# Nanobody substitutions against a DUF2116 Zn-ribbon protein

The target is a DUF2116 family Zn-ribbon domain-containing protein from Bacteroidota, or possibly one domain of it.

Target sequence: MEKKTCLNCGAPVQGRADKKFCDDQCRNNYNYKQYADNSNFMRRINHRLKKNRNILESLIPSGEDMTKTPKDRLMREGFDFVYFTHTYETKKGAVYHFCYDYGYLALEGDWYLIVKRKES

Starting nanobody, numbered sequentially along the chain: QVQLVESGGGLVQPGGSLRLSCVASGFTDDTILMNWFRQAPGKEREFVAGVAVVFGNTYYADSVKGRFTVSRDDAKNTVYLQMNSLKPEDTGVYYCKREALRPEDNLWGQGTQVTVSS

The two are predicted to dock like this:
Amino acid sequence: MEKKTCLNCGAPVQGRADKKFCDDQCRNNYNYKQYADNSNFMRRINHRLKKNRNILESLIPSGEDMTKTPKDRLMREGFDFVYFTHTYETKKGAVYHFCYDYGYLALEGDWYLIVKRKES
Amino acid sequence: QVQLVESGGGLVQPGGSLRLSCVASGFTDDTILMNWFRQAPGKEREFVAGVAVVFGNTYYADSVKGRFTVSRDDAKNTVYLQMNSLKPEDTGVYYCKREALRPEDNLWGQGTQVTVSS
Repeated sequence: MEKKTCLNCGAPVQGRADKKFCDDQCRNNYNYKQYADNSNFMRRINHRLKKNRNILESLIPSGEDMTKTPKDRLMREGFDFVYFTHTYETKKGAVYHFCYDYGYLALEGDWYLIVKRKES
Repeated sequence: QVQLVESGGGLVQPGGSLRLSCVASGFTDDTILMNWFRQAPGKEREFVAGVAVVFGNTYYADSVKGRFTVSRDDAKNTVYLQMNSLKPEDTGVYYCKREALRPEDNLWGQGTQVTVSS
């Protein structure tokens, strides 16, 4: 039989086979850490999504709502292609990726079309 | 067989209006951009106006903002250029350009003449 240990502090736990914590303090601390870890994770993802959105916005000339740009320009700005909120696929298979209200579409030759969607 | 056909050009007095049409046919892939360019004699072809067709984003050269409007009729595969308050410097051959995902599938029309003269 494996020695059971507290999920919070790692100390040996005696009692029922389903006992997971030394005491209420360990249970409360463990639960608090789980909530904090989840919030930090989501905050990190949102930061990357917001950064991507702001990069897309910055590439569009003032007073306009679309542009074309080379992939290298996006890379130099620090754009992270892994992070997007959703996609839009056309009937014929073109796939736009969106970071909130700004979208990007890969064109051949390492170019991208960047658009601002008027409604989300 | 793929085609882009412009129409609606002509002779018009300064201050007048014209509406150009660009009819697309035979394409089986996505059209991403439909752009209007113009070329005056002795000058380079210059961008005028266009639309990113999927979401309808329109965009204009500074020289035509407020005077020209791009619109489309998806049922007819047609893009329009409404040209108001025309000036002699708007004279030229107006070309429609279709842009696809792949540059080899891009296509220019043959052009339609617009002449703004007294």

Nothing here has been measured at the bench: all structures and effects on binding are computed predictions.

## The target's strands and Glu108

Trial 1 is I32V, and predicted affinity for the target drops sharply relative to the starting design, our first incumbent. The binder's Ile32, in CDR1, packs against target Leu105, and valine still reaches it. Nearby, however, binder Asp30 loses its hydrogen bonds to target Thr90 and the Ala94 backbone, which suggests that removing one carbon can unsettle the loop.

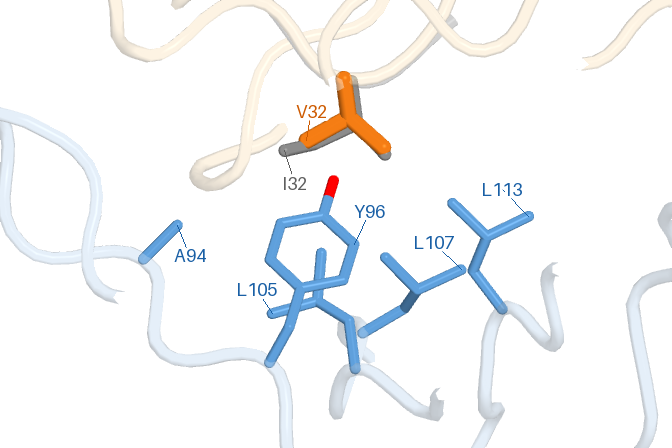
I32V near target Ala94, Tyr96 and Leu105, with the old side chain gray, the new one orange and target residues blue. Here and below, any dashes link polar atoms that lie close in one sampled model; the description keeps to bonds found in a majority of the models.

Trial 2 tries V54L in CDR2, and the complex is predicted to form much less readily. The binder's Val54 rests on target Tyr88, Thr90 and Tyr96. Leucine is also hydrophobic, but it is longer and branches farther out, which may fit poorly here. The variant has no reliable pose to check that against.

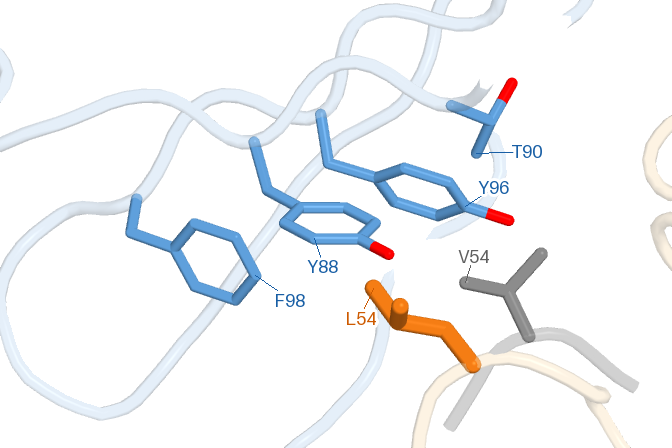
V54L beside target Tyr88, Thr90, Tyr96 and Phe98.

Trial 3, P103R in CDR3, gives a better predicted binder than the incumbent. Like the proline, arginine packs against target Glu108, but it adds a hydrogen bond through its backbone. An unfavorable approach between binder Glu104 and that glutamate also disappears. Proline has no backbone NH to donate, and a positive charge may suit this acidic spot, although no salt bridge appears. P103R is carried forward.

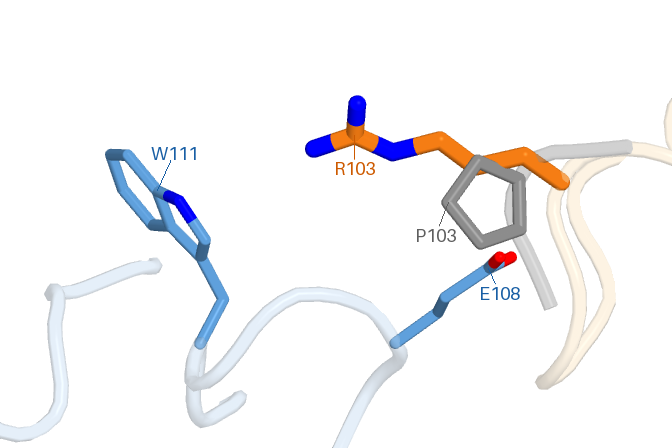
P103R with target Glu108 and Trp111.

## CDR2, from Tyr96 to Met66

Trial 4 introduces A52D, and of the two designs, the incumbent is the better predicted binder. The binder's Ala52 only grazes target Met66, Leu113 and Val115. Aspartate packs on Met66 without finding a polar partner, while binder Asn57 loses its hold on target Val115 and the Asp65 backbone. An unpaired charge in hydrophobic surroundings is a plausible cost.

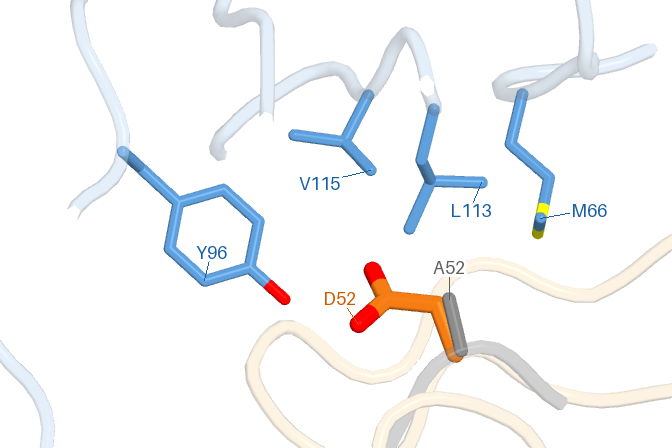
A52D among target Met66, Tyr96, Leu113 and Val115.

Under V54F, trial 5, modelled affinity falls steeply. Phenylalanine could in principle stack with the target's Tyr88 and Tyr96, where valine sat, but no dependable pose emerges. With the rest of CDR2 as it stands, the ring may be hard to accommodate.

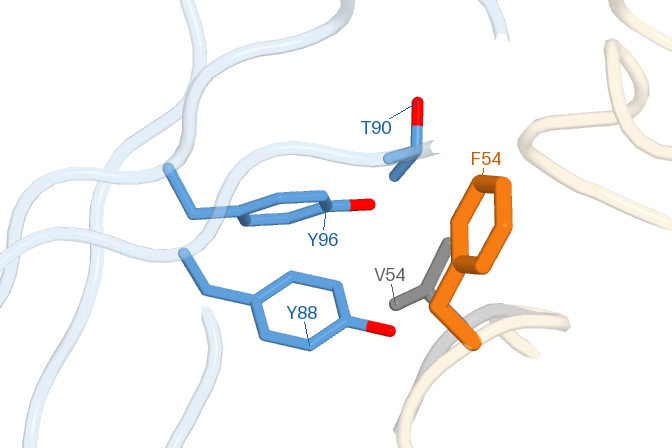
V54F facing target Tyr88, Thr90 and Tyr96.

Trial 6 combines V54F/Y59A, and the complex is expected to form about as readily as the incumbent's. Binder Phe54 packs on target Thr90 and Tyr96, and Ala59 keeps the tyrosine's contact with target Met66. The backbones of binder Thr58 and Tyr60 gain hydrogen bonds to target Asp65 and Glu64, respectively. Since only Y59A separates this variant from trial 5, it is what makes Phe54 tolerable, perhaps by letting CDR2 settle against that target loop. The incumbent stays.

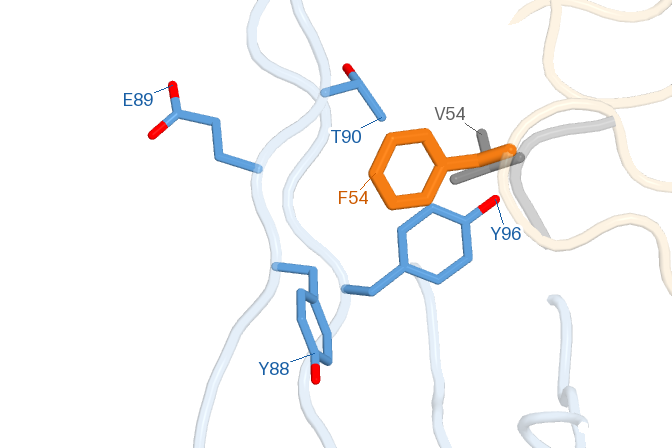
V54F with target Tyr88, Glu89, Thr90 and Tyr96.

## CDR3 and its neighboring loops

Trial 7, I32F/L33I/E104Y, is a far worse predicted binder than the incumbent. On the binder, Phe32 reaches target Ala94 as well as Leu105, Ile33 keeps leucine's contacts with target Lys68 and Leu113, and Tyr104 finds no steady partner. Meanwhile binder Asp30 loses its hydrogen bond to the Ala94 backbone, and binder Leu101 comes off Leu105. Crowding around Leu105 is possible, but no single substitution can be blamed.

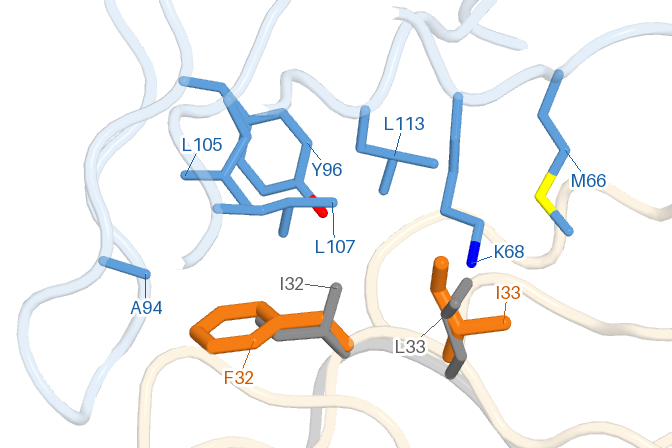
I32F and L33I near target Lys68, Ala94, Leu105 and Leu113.

Trial 8 sets V54L/R102E/R103M against the incumbent, and the prediction favors the incumbent by a wide margin. Binder Met103 preserves arginine's contacts with target Glu108, but binder Glu102 puts a like charge beside it. In CDR2, Leu54 misses target Thr90, and its neighbor Phe55 slips off target Tyr88 and Tyr96. Both repulsion and poorer packing could contribute.

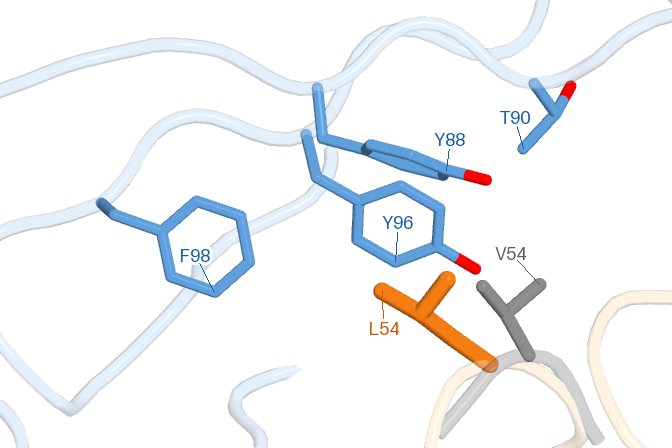
V54L against target Tyr88, Thr90, Tyr96 and Phe98.

With R103G in trial 9, computed affinity goes down. Glycine keeps the backbone hydrogen bond to target Glu108 but has no side chain to pack against it. Arginine therefore seems to offer more than an available NH, whether through packing, charge or a less floppy loop.

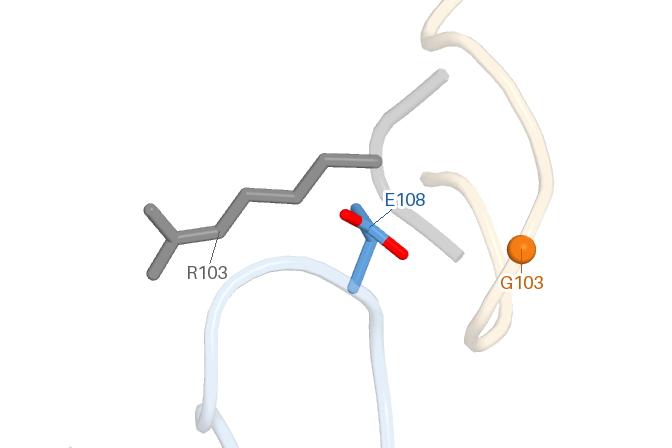
R103G beside target Glu108, with the old binder laid onto the new pose.

Trial 10 is N57S/Y59A, and the modelled complex forms about as readily as before, so neither substitution is kept. Binder Ser57 retains asparagine's packing on target Asp65, Met66 and Val115 and its hydrogen bond to the Lys116 backbone, but loses the one to the Asp65 backbone. Binder Thr58 now pairs backbone to backbone with Asp65 and Met66, while binder Asp30 and Val54 lose packing on target Thr90. The gains and losses may roughly cancel.

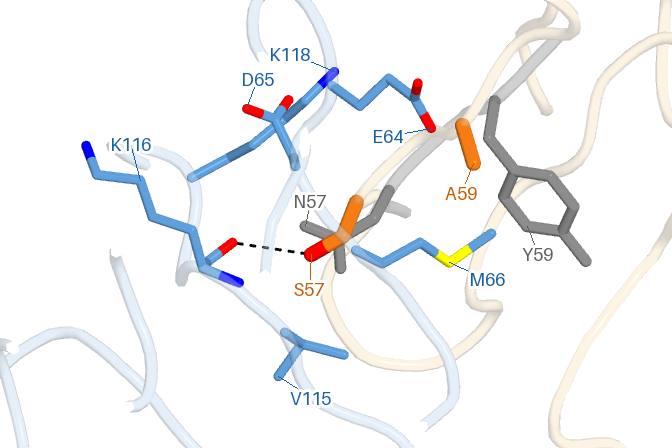
N57S and Y59A along target Glu64, Asp65, Met66, Val115 and Lys116.

Trial 11 makes L101D, a weaker predicted binder than the incumbent. The binder's Leu101 packs on target Ala94 and Leu105 and shares a backbone hydrogen bond with target Glu108. Aspartate keeps only the Ala94 contact. A short, charged side chain is probably a poor cover for this hydrophobic patch.

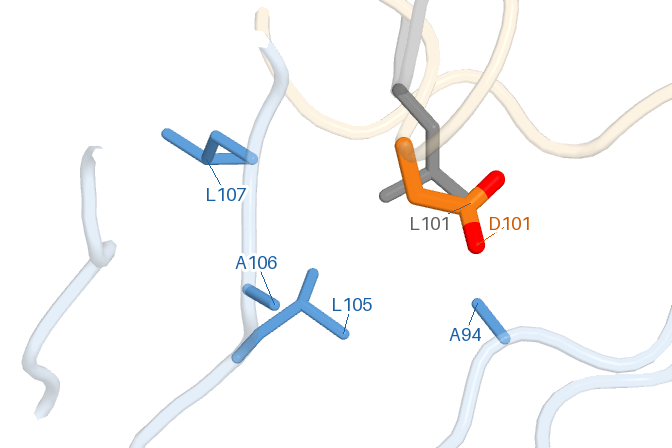
L101D near target Ala94, Leu105, Ala106 and Leu107.

Between D29N/L33N/T58F, trial 12, and the incumbent, the incumbent is expected to bind far better. Binder Asp29 and Thr58 only brush the target, whereas Leu33 packs on target Lys68 and Leu113. Making that leucine polar is a reasonable suspect, but with three substitutions and no trustworthy pose, the cause stays open.

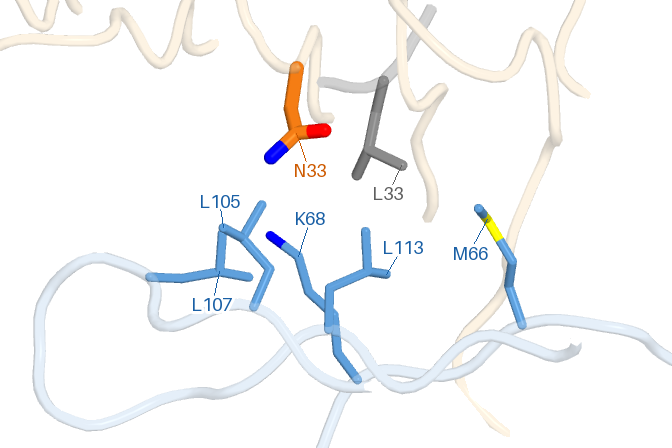
L33N with target Met66, Lys68, Leu105 and Leu113.

## The Lys92 loop and the aromatic patch

Under D30E/Y59A, trial 13, predicted affinity goes up. Binder Glu30 keeps aspartate's hydrogen bond to target Thr90 and its packing on Lys92, while letting go of Ala94. As in trial 6, Ala59 comes with backbone hydrogen bonds from binder Thr58 and Tyr60 to target Asp65 and Glu64, and binder Leu33 reaches target Met66. The longer acid may hold Thr90 more comfortably as CDR2 shifts, though neither substitution is tested alone. Both are carried forward.

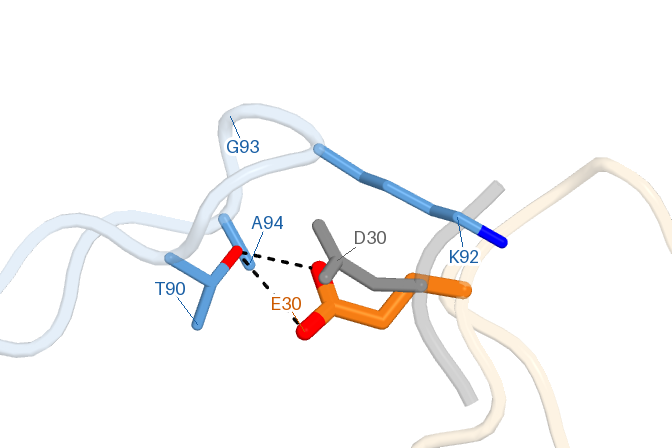
D30E at target Thr90, Lys92, Gly93 and Ala94.

Trial 14 adds A52D/V54F/N57S, and the complex is predicted to form more readily still. Binder Asp52 now hydrogen-bonds to target Tyr96, giving it the polar partner it lacked in trial 4. Binder Phe54 covers target Tyr88, Thr90 and Tyr96, and Ser57 keeps the hydrogen bond to the target's Lys116 backbone. Binder Glu30 also gains hydrogen bonds to the backbone of target Lys91 and Lys92.

All three substitutions join the incumbent. None improved the design in its earlier setting, so the gain probably depends on their combination, on the Glu30/Ala59 background, or on both.

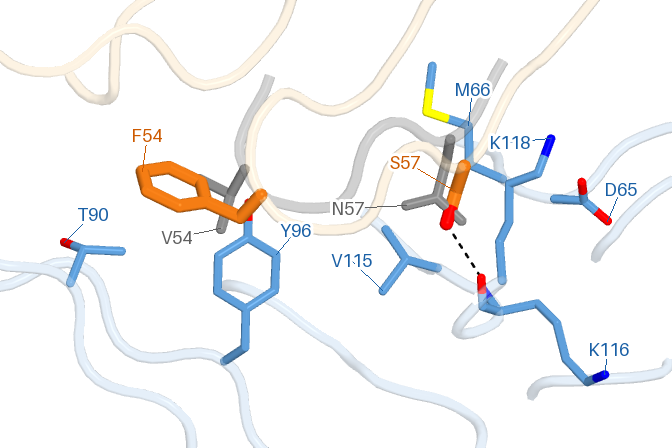
N57S and V54F with target Asp65, Met66, Thr90, Tyr96, Val115 and Lys116.

Trial 15, F54L, yields a worse predicted binder than the new incumbent. Leucine still touches target Tyr88 and Tyr96 but misses Thr90, as it did in trial 8, and binder Glu30 loses its hydrogen bonds to the target's Lys91 and Lys92 backbone. In this background, the flat ring appears to span the patch better and may help keep CDR1 in place.

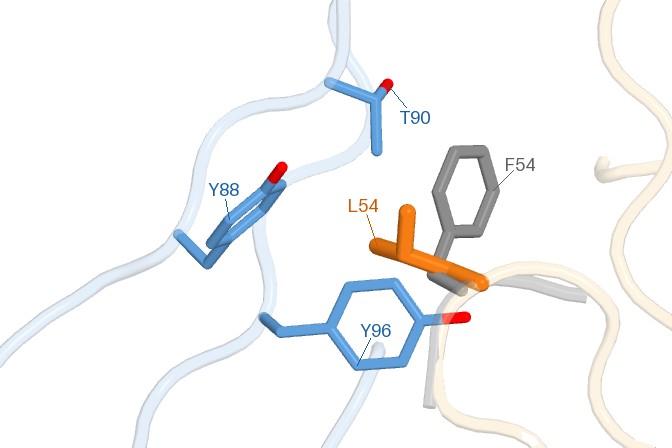
F54L over target Tyr88, Thr90 and Tyr96.

## Hydrophobic side chains of CDR1 and CDR2

Trial 16 compares F55E with the incumbent, and the incumbent is by far the stronger predicted binder. The binder's Phe55 nestles among target Tyr88, Tyr96, Phe98 and Arg117. Glutamate might pair with the arginine, but it would give up the aromatic packing and put a charge among the rings. That explanation is an inference, since the variant has no credible pose.

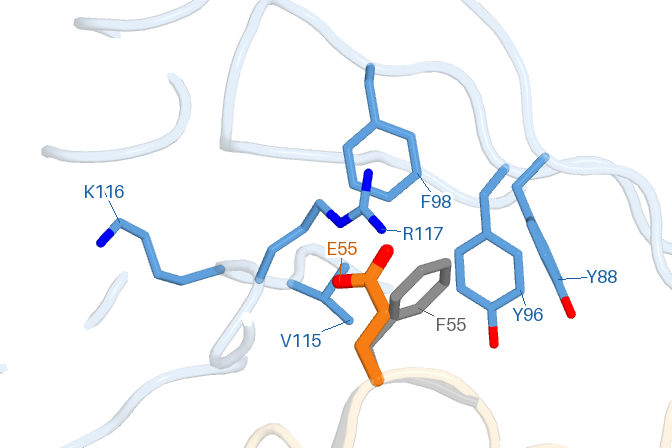
F55E near target Tyr88, Tyr96, Phe98 and Arg117, with the variant laid onto the earlier design's pose.

With I32W in trial 17, modelled affinity plunges. Isoleucine's contact with target Leu105 looks modest, yet tryptophan leaves the binder without a well-defined pose. Taken with the valine and phenylalanine variants, this suggests a site particular about both size and shape.

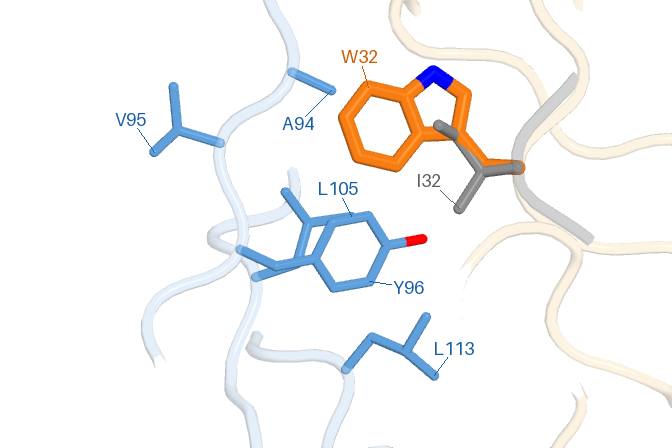
I32W by target Ala94, Tyr96, Leu105 and Leu113, with the variant laid onto the earlier design's pose.

Trial 18 is L33Y, and the complex is expected to form much less readily. Tyrosine packs on target Met66 and Leu113, just as leucine does. Binder Glu30, however, trades its hydrogen bonds to target Thr90 and the Lys91 and Lys92 backbone for a salt bridge with Lys92. The bulkier ring may displace CDR1, at a cost the salt bridge apparently cannot repay.

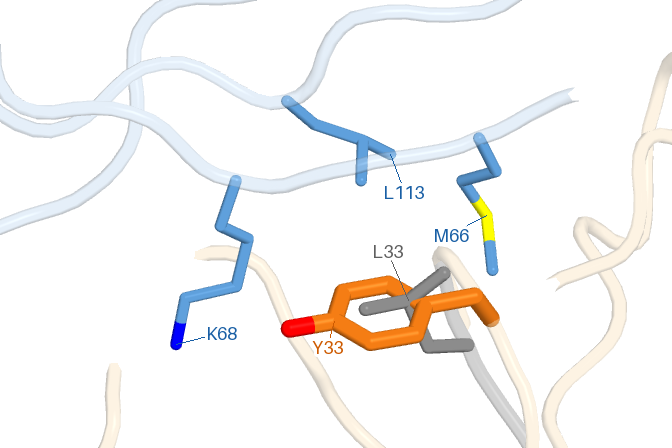
L33Y beside target Met66, Lys68 and Leu113.

Trial 19, E30L/F54M/F55N, is a much poorer predicted binder than the incumbent, and its placement on the target is uncertain. Leucine cannot make the side-chain hydrogen bonds of binder Glu30, and both CDR2 rings that packed on target Tyr88 and Tyr96 are gone. Any of these losses could matter, and this trial cannot separate them.

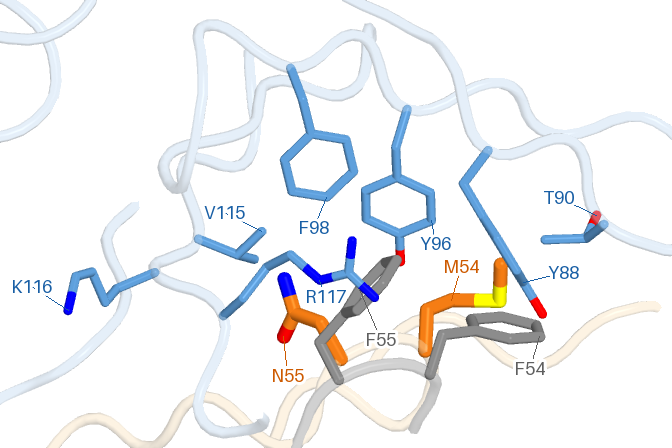
F55N and F54M near target Tyr88, Thr90, Tyr96 and Phe98, with the variant laid onto the earlier design's pose.

## What this target wants

The best design overall is the one from trial 14, carrying D30E/A52D/V54F/N57S/Y59A/P103R. It is predicted to bind far better than the starting nanobody, with a confidently modelled interface.

Final sequence: QVQLVESGGGLVQPGGSLRLSCVASGFTDETILMNWFRQAPGKEREFVAGVDVFFGSTAYADSVKGRFTVSRDDAKNTVYLQMNSLKPEDTGVYYCKREALRREDNLWGQGTQVTVSS

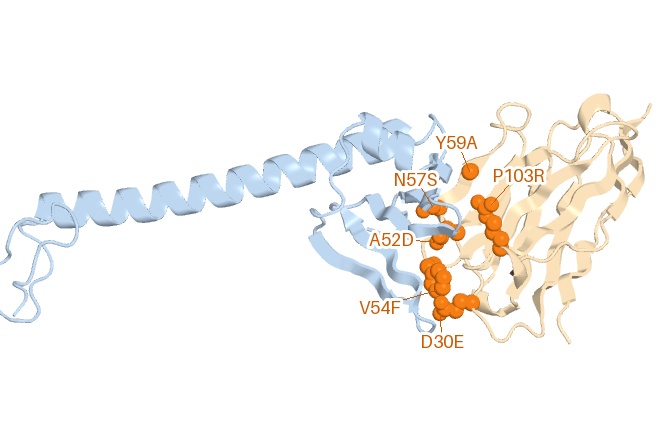
The whole final complex, with the target pale blue, the binder pale orange and side chains that differ from the start as orange spheres.

In CDR2, the predictions favor aromatic side chains at binder positions 54 and 55, against the target patch around Tyr88 and Tyr96. Phe54 needs the right company: it is tolerated with Ala59 and improves the design as part of a set with Asp52 and Ser57. Small side chains at binder 57 and 59 go with backbone hydrogen bonding to the target's Glu64 to Met66 stretch.

In CDR1, they favor a glutamate at binder 30 that hydrogen-bonds to target Thr90 and the adjoining loop. Binder Ile32 is best left on target Leu105, and binder Leu33 on target Met66 and Leu113. In CDR3, they favor hydrophobic Leu101 over target Ala94 and Leu105, and Arg103 offering both backbone and side chain to target Glu108. Binder Glu99 forms a salt bridge with target Lys68 in both the starting and final designs, but was never varied.

The predictions argue against resizing binder positions 32 and 33, using leucine at 54, replacing Phe55 or Leu101 with an acid, and leaving Asp52 without a polar partner. On weaker evidence, they also disfavor extra negative charge beside target Glu108.